# A nanobody against a DUF4102 domain, swap by swap

The target was a DUF4102 domain-containing protein from Gammaproteobacteria, and the binder was a nanobody of 122 residues.

Target sequence: MPLTDTAVRQAKPEDKGYSLSDSAGLSLFVATNGTKAWHFRFKWQEQQPRISLGIYPDISLKDARTRRNQARTITFPDASDPVAEQVQLWD

Starting nanobody: QVQLQESGGGLVQAGGSLRLSCAASGTSVIINGEGWYRQAPGKERELVASIDSDGGTNYADSVKGRFTISRDNAKNTVYLQMNSLKPEDTAVYYCAVFATGPSPSSPLRLYWGQGTQVTVSS

A model of the two together, with the target as the first chain:
């Protein structure tokens, strides 16, 4: 289920870090010290790289989704077609 | 804007080591993630290693145990330590950086270096 602003604001730290999924590769990581970091995970060939999109609340759910959408449109060049590949995401 | 400068490539014999560096410069930016990619002639560019701003790392299976990505935040530089090099590692290595400006509304962008050649002779 997609996150809500309320769910993000009310997420509490636990004994181990955990993640709350939004959609299309975006998640909120809640660290044990209470830091809430936006992560974007995508599929590239056989790999699943991750980038950080910023820290809540400086980066809101809306801002994180905007950055996720920007990341989804990025294409990587290759030797035969330098504009061919896009980031592949899990649903 | 971000400019990326790769260095550390060159010619090395199989079994050898190289350390690539990618220094980021430019206006105030926040680094969201960094990676090293490589492309051999006639092949598609592949992700070799990535590191996010939280220190999480990812490696291609072909380089696990031999390559290490790391970052020096004080120098705004990312490194790729390449050990036990093989002829199959021969490629142009590119660093790539996801970055935003300082404002929450700043767009996320991907920046590429010009590449550095690594050649591993048998």
């Amino acid at each position: 289920m997609p996150l809500t602003d309320t769910a993000v604001r009310q997420a509490k730290p636990e004994d181990k870090g955990y993640s709350l999924s939004d959609s299309a590769g975006l998640s909120l990581f809640v660290a044990t010290n209470g830091t809430k970091a936006w992560h974007f995970r995508f599929k590239w060939q056989e790999q699943q790289p991750r980038i950080s999109l910023g820290i809540y609340p400086d980066i809101s759910l809306k801002d994180a989704r905007t950055r996720r959408n920007q990341a989804r449109t990025i294409t990587f060049p290759d030797a035969s077609d330098p504009v061919a590949e896009q980031v592949q995401l899990w649903d | 804007q971000v400019q990326l400068q790769e260095s550390g490539g060159g010619l090395v014999q199989a079994g050898g080591s190289l350390r690539l560096s990618c220094a980021a410069s430019g206006t105030s930016v926040i680094i969201n993630g960094e990676g090293w990619y490589r492309q051999a002639p006639g092949k598609e560019r592949e992700l070799v290693a990535s590191i996010d701003s939280d220190g999480g790392t990812n490696y291609a299976d072909s380089v696990k145990g031999r390559f290490t990505i790391s970052r020096d935040n004080a120098k705004n530089t990312v490194y790729l330590q390449m050990n036990s090099l093989k002829p199959e590692d021969t490629a142009v290595y590119y660093c790539a950086v996801f970055a935003t400006g300082p404002s929450p509304s700043s767009p996320l962008r991907l920046y590429w270096g010009q590449g550095t050649q690594v050649t591993v002779s048998s």

Nothing here was measured at the bench: all structures and outcomes are computational predictions. Residues are numbered sequentially along each chain, without an antibody numbering scheme.

The starting design lay across a target surface of strands, loops and helices. Its CDR1 residue N32 paired backbone to backbone with target S52, while D52 in CDR2 formed a salt bridge with target R50. In CDR3, F98 rested against target F42, I51 and I74, and the stretch from T100 to L108 gathered around target R67. The framework contributed too, with L47 against target W44, Q47 and P49, and W112 against target F76 and P77.

In each round, a script altered the incumbent, the best design so far, and the variant was compared with it.

## Round 1: N to M at position 32, G to I at 33, D to R at 54, T to Q at 100

With these four swaps, predicted affinity decreased sharply. The model could not place the variant reliably, so its contacts were unknown. In the incumbent, N32 had hydrogen-bonded to target S52, G33 had grazed target I51, D54 had hydrogen-bonded to target H39, and T100 had leaned on target R67. Every replacement was larger, which may have crowded the interface, but no single swap could be blamed.

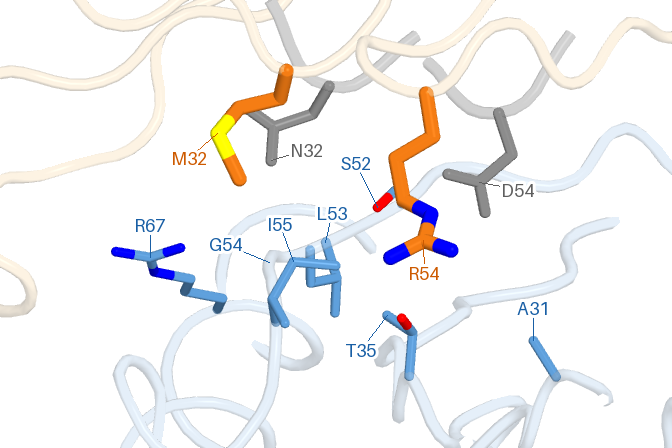
N to M at position 32 and D to R at 54 near target S52, L53 and R67, with old side chains gray, new ones orange and target residues blue. Throughout, dashed lines are the polar contacts of just the one model drawn; the text counts only contacts that most of the models share.

## Round 2: T to S at position 100, S to G at 103, L to I at 108, L to A at 110

This set of CDR3 swaps was predicted to be harmful, and no dependable pose emerged. The original residues had contacted target R67, Q70, A71, I74 and F76. Trimming T100 and L110 removed nonpolar surface, a plausible cost, though the four effects could not be separated.

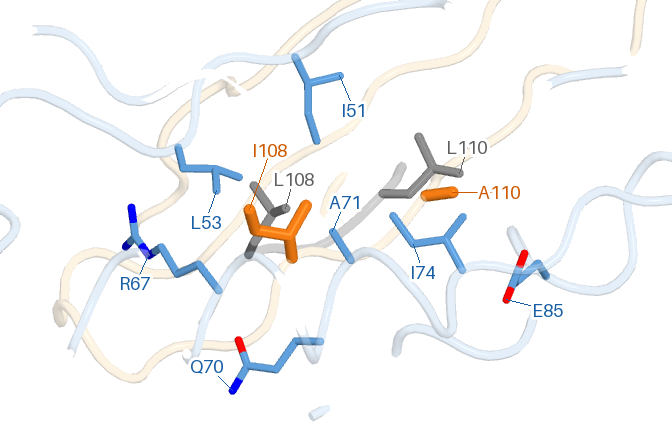
L to I at position 108 and L to A at 110, with target R67, Q70, A71 and I74.

## Round 3: D to Y at position 52

Tyrosine here made the nanobody less likely to bind, by the model, and left its placement uncertain. Binder D52 had lain against target R50 and paired with its positive charge. A bulky, neutral ring cannot form that salt bridge, which probably accounted for the loss.

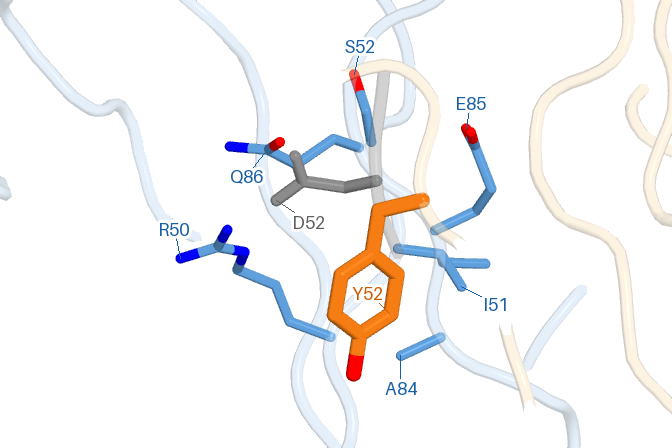
D to Y at position 52, with target R50, I51 and S52.

## Round 4: N to S at position 32

Predicted affinity was essentially unchanged by serine, and the incumbent stayed. Like the asparagine, binder S32 hydrogen-bonded to the backbone of target S52 and kept the main-chain pairing. It gave up the close packing there, and binder R45 and L110 lost touch with target P77 and F76, respectively. A small polar residue apparently sufficed.

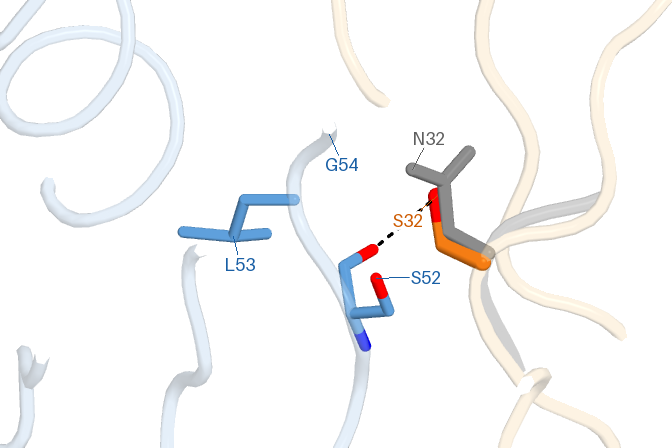
N to S at position 32, beside target S52, L53 and G54.

## Round 5: F to H at position 98

Histidine was predicted to be very harmful, and the model found no convincing arrangement for the complex. Binder F98 had nestled among target F42, I51 and I74, all hydrophobic. Histidine's smaller, polar ring presumably covered this patch poorly, while offering nitrogens that those side chains could not hydrogen-bond.

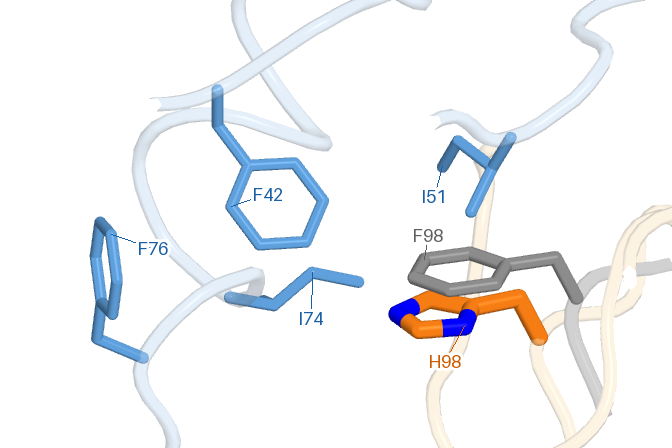
F to H at position 98, among target F42, I51, I74 and F76.

## Round 6: S to G at position 103

Glycine was predicted to be harmless but no improvement, so it was not kept. Binder S103 had hydrogen-bonded to target R67 through its backbone, and G103 did the same, suggesting that the side chain was dispensable. Elsewhere, contacts with target F76 and P77 fell away, as some had in round 4, again with little apparent cost.

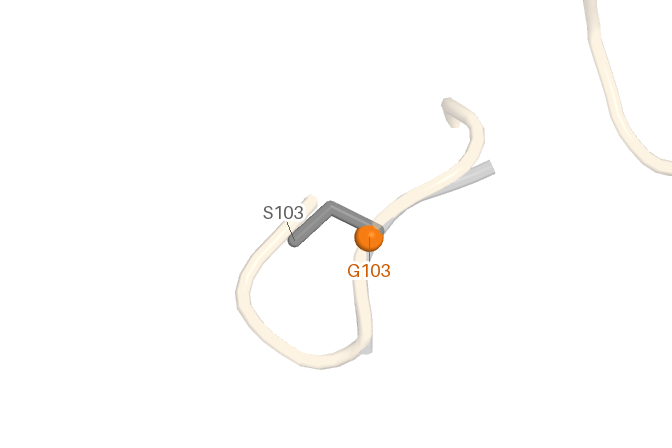
S to G at position 103, with no target residue near enough to be drawn.

## Round 7: G to V at position 33, D to N at 52, D to G at 54, F to Y at 98

Predicted affinity was much lower after these swaps, and the pose was unresolved. Together they removed the charge facing target R50, deleted the side chain bonded to target H39, added bulk beside target I51 and put a hydroxyl on the ring in the hydrophobic patch. Any of these could have contributed.

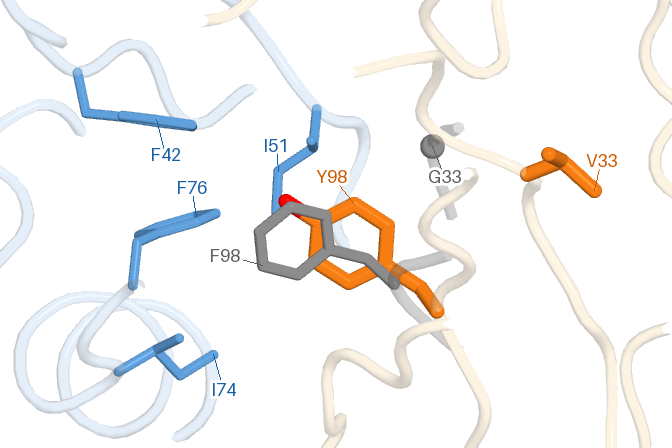
F to Y at position 98 and G to V at 33, laid onto the earlier design's pose, with target F42, I51, I74 and F76.

## Round 8: Y to I at position 59

The nanobody was about as likely to bind with isoleucine, by the model, and the incumbent stood. Both side chains at this CDR2 position only brushed target Q47, so there was probably little to gain or lose.

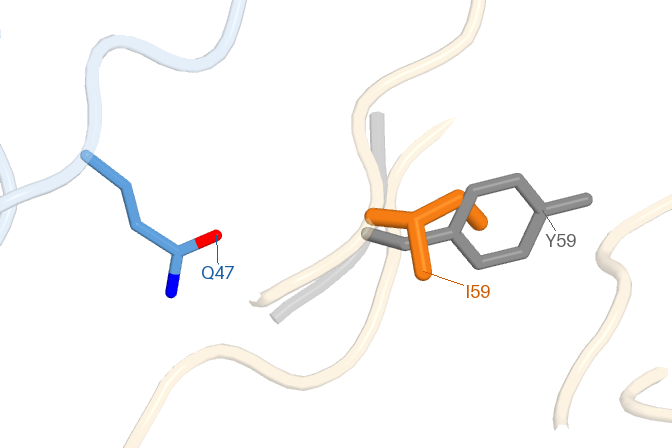
Y to I at position 59, beside target Q47.

## Round 9: T to R at position 100

Arginine caused a large decrease in predicted affinity, with no trustworthy pose. Binder T100 had sat directly against target R67. A long, positive side chain there could have been too big for the space, repelled by its neighbor, or both.

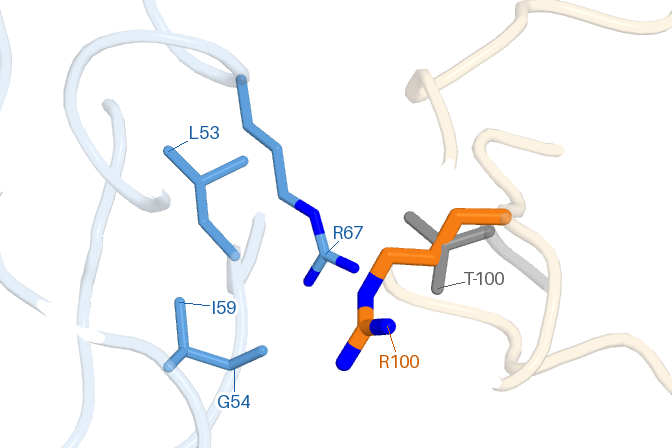
T to R at position 100, laid onto the earlier design's pose, with target L53, G54, I59 and R67.

## Round 10: T to E at position 100

Glutamate was predicted to be strongly harmful, and this variant could not be placed reliably either. An acid might have been expected to pair with target R67, yet both charges had now fared badly. The likelier reading was that the site suited threonine's compact, neutral shape and could not accommodate a long, charged side chain.

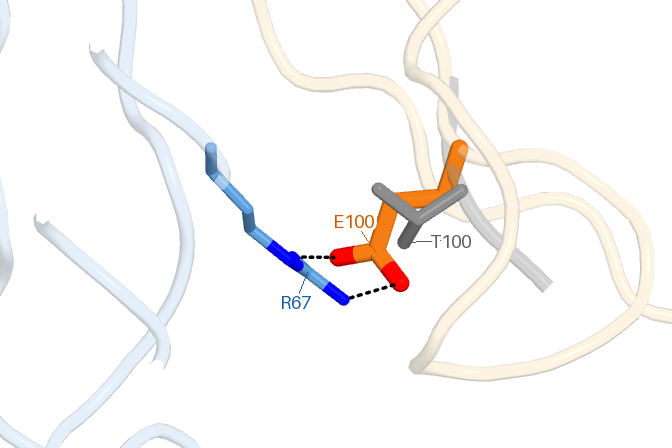
T to E at position 100, beside target R67.

## Round 11: L to Q at position 108

By the model, the glutamine variant was far less likely to bind, and its position on the target was unclear. Binder L108 had lain against target R67 and A71, with its backbone hydrogen-bonded to target Q70. Glutamine has the same backbone groups, so the loss probably came from placing a polar amide where a hydrocarbon had fitted.

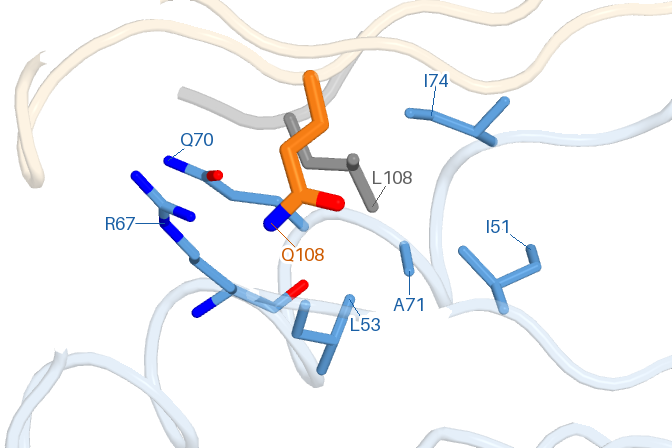
L to Q at position 108, with target L53, R67, Q70 and A71.

## Round 12: S to D at position 50, D to N at 52, F to L at 98, G to F at 101

Predicted affinity decreased steeply with this combination, which yielded no reliable pose. Binder S50 and G101 had only skimmed target P49 and R67, respectively. The other two swaps removed D52's salt bridge to target R50 and the aromatic ring on the hydrophobic patch. Rounds 3 and 5 made those two plausible culprits, without proving it.

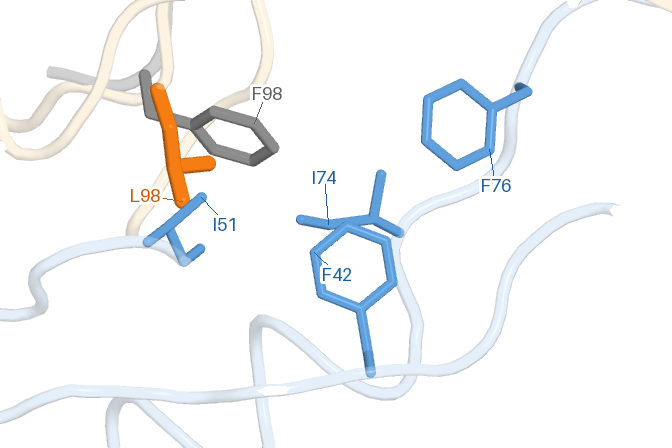
F to L at position 98, among target F42, I51, I74 and F76.

## Round 13: S to D at position 53

Aspartate was predicted to be helpful, and this variant became the incumbent. Binder S53 had made only glancing contact with target S52. D53 settled against that residue and formed a salt bridge with target R50, already the partner of binder D52. Arginine's broad guanidinium group can engage more than one carboxylate, which likely explained the gain.

The pose also shifted. Binder N58 came to rest on target W44 and P49, and the backbone of Y59 hydrogen-bonded to target Q47. Binder L47 lost its hold on Q47, and R45 left target P77.

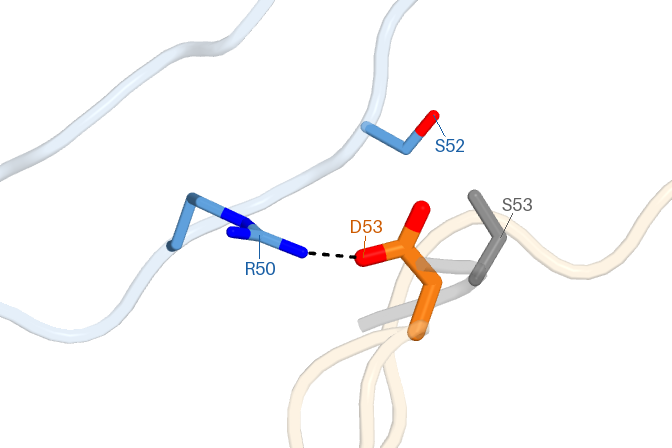
S to D at position 53, with target R50 and S52.

## Round 14: S to H at position 50

With histidine, predicted affinity was much higher, and the swap was carried forward alongside D53. Where serine had scarcely reached target P49, binder H50 lay against it and hydrogen-bonded to the backbone of target R50. The ring seemed to fill underused space, offering a flat face to the proline and a nitrogen to the main chain.

The pose moved again. Binder N32 added hydrogen bonding with target S52, and N58 exchanged packing against target Q47 for a hydrogen bond to it.

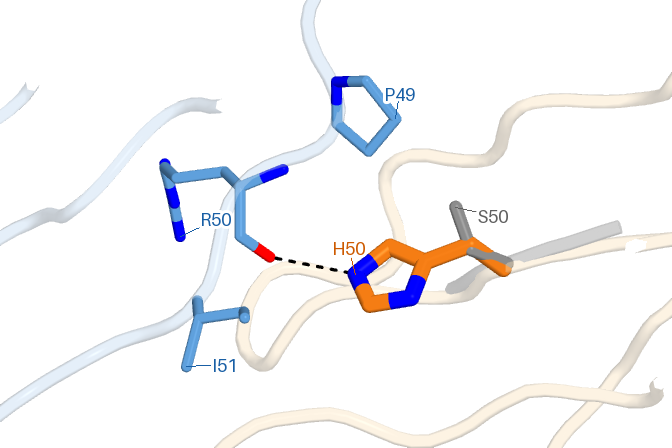
S to H at position 50, with target P49, R50 and I51.

## Round 15: D to N at position 53, Y to D at 59, L to S at 108, L to V at 110

These swaps were predicted to be very harmful, and the incumbent remained. Binder N53 lost the salt bridge to target R50, and S108 no longer rested on target A71. The backbone hydrogen bonds from positions 59 and 108 survived, and V110 still met target I74.

In the shifted pose, binder N32 lost some bonding to target S52 and D54 drew away from target R50. New contacts with target I51, L53 and I74 evidently did not compensate. The lost charge and lost leucine were reasonable suspects, though neither was isolated.

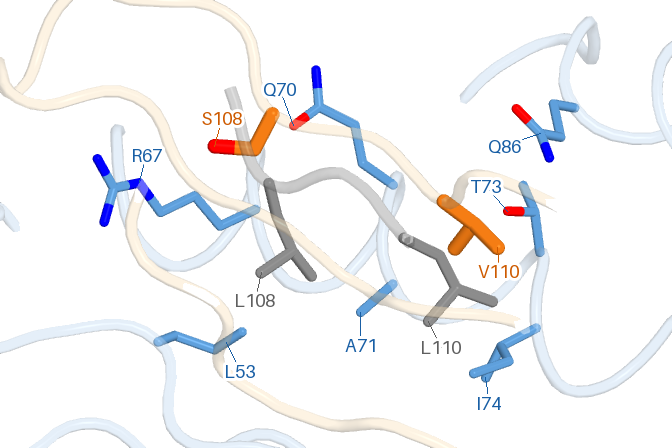
L to S at position 108 and L to V at 110, with target R67, Q70, A71 and I74.

## Round 16: D to T at position 53, G to L at 101, L to P at 108, L to E at 110

This variant was much less likely to bind, by the model, which could not settle on a pose. It gave up an acid facing target R50, added bulk near target R67, and put a charge where L110 had met hydrophobic target I74. Proline, lacking a backbone NH, may also have disturbed the hydrogen bond to target Q70. The individual effects remained unknown.

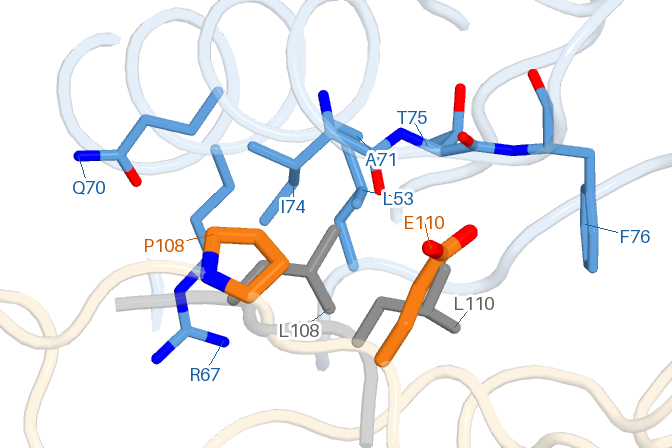
L to P at position 108 and L to E at 110, with target R67, Q70, A71 and I74.

## Round 17: L to I at position 108

Isoleucine alone left predicted affinity about level and was not adopted. In a shifted pose, binder I108 kept the backbone hydrogen bond to target Q70 and the contact with A71, while also pressing against target R67 and Q70. The wider contact brought no evident gain. Set beside the glutamine result, this suggested that either branched hydrocarbon would serve.

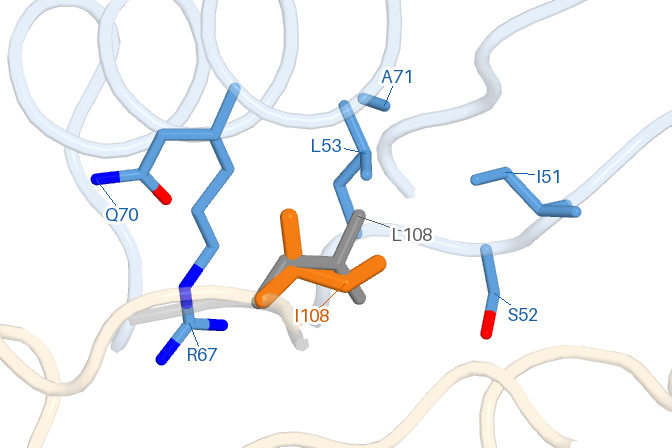
L to I at position 108, with target L53, R67, Q70 and A71.

## Round 18: V to I at position 29, I to S at 30, F to W at 98, L to I at 108

Predicted affinity increased with these four swaps, and all were carried forward. Binder positions 29 and 30 had no persistent target contact before or after. W98 kept the contacts that F98 had by then made with target I51, I74 and T75, and extended to A71. Binder I108 traded target A71 for L53 and R67, still hydrogen-bonding to Q70, while N32 lost some of its contact with target S52.

Fuller coverage of the hydrophobic patch by tryptophan was an attractive explanation, since I108 alone had been neutral. W98 was never tried by itself, however, so the credit belonged to the set.

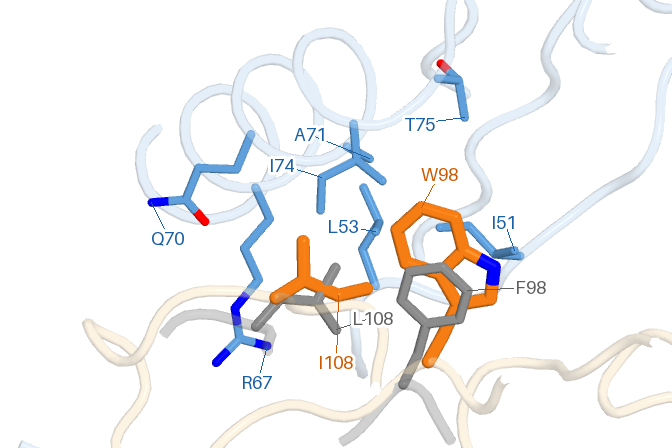
L to I at position 108 and F to W at 98, with target I51, L53, R67, A71, I74 and T75.

## The final design

The round 18 variant was the best overall, with a confidently modelled interface and much higher predicted affinity than the start. It carried V to I at position 29, I to S at 30, S to H at 50, S to D at 53, F to W at 98 and L to I at 108.

Final nanobody: QVQLQESGGGLVQAGGSLRLSCAASGTSISINGEGWYRQAPGKERELVAHIDDDGGTNYADSVKGRFTISRDNAKNTVYLQMNSLKPEDTAVYYCAVWATGPSPSSPIRLYWGQGTQVTVSS

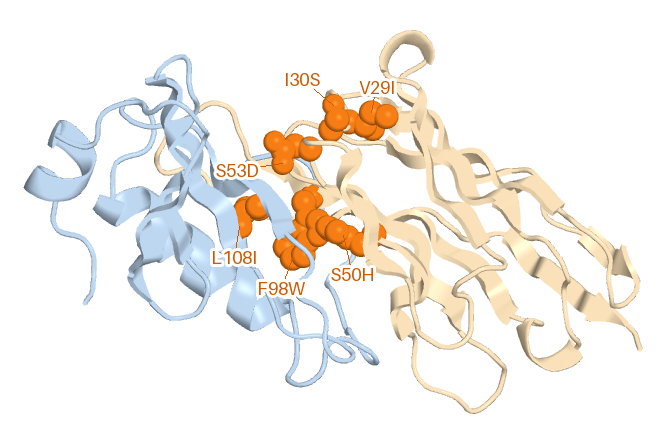
The whole final complex, with the target pale blue, the binder pale orange and the side chains that differ from the start as orange spheres.

## What this target wants from a binder

The predictions favored an acidic CDR2 around target R50, which formed salt bridges with binder D52, D53 and D54 in the final model. Beside them, they favored histidine at position 50, lying on target P49 and hydrogen-bonding to the adjacent backbone.

In CDR3, they favored a large hydrophobic aromatic at position 98 over target I51 and I74, compact threonine at 100 against target R67, and leucine or isoleucine at 108. Leucine at 110 covered target I74, although it was never changed alone. Binder positions 32 and 103 bonded through their backbones and tolerated smaller residues, and position 59 accepted isoleucine.

The changes to avoid, by these predictions, were a bulky neutral ring in place of binder D52, histidine at 98, a long charged side chain of either sign at 100, and a polar residue at 108.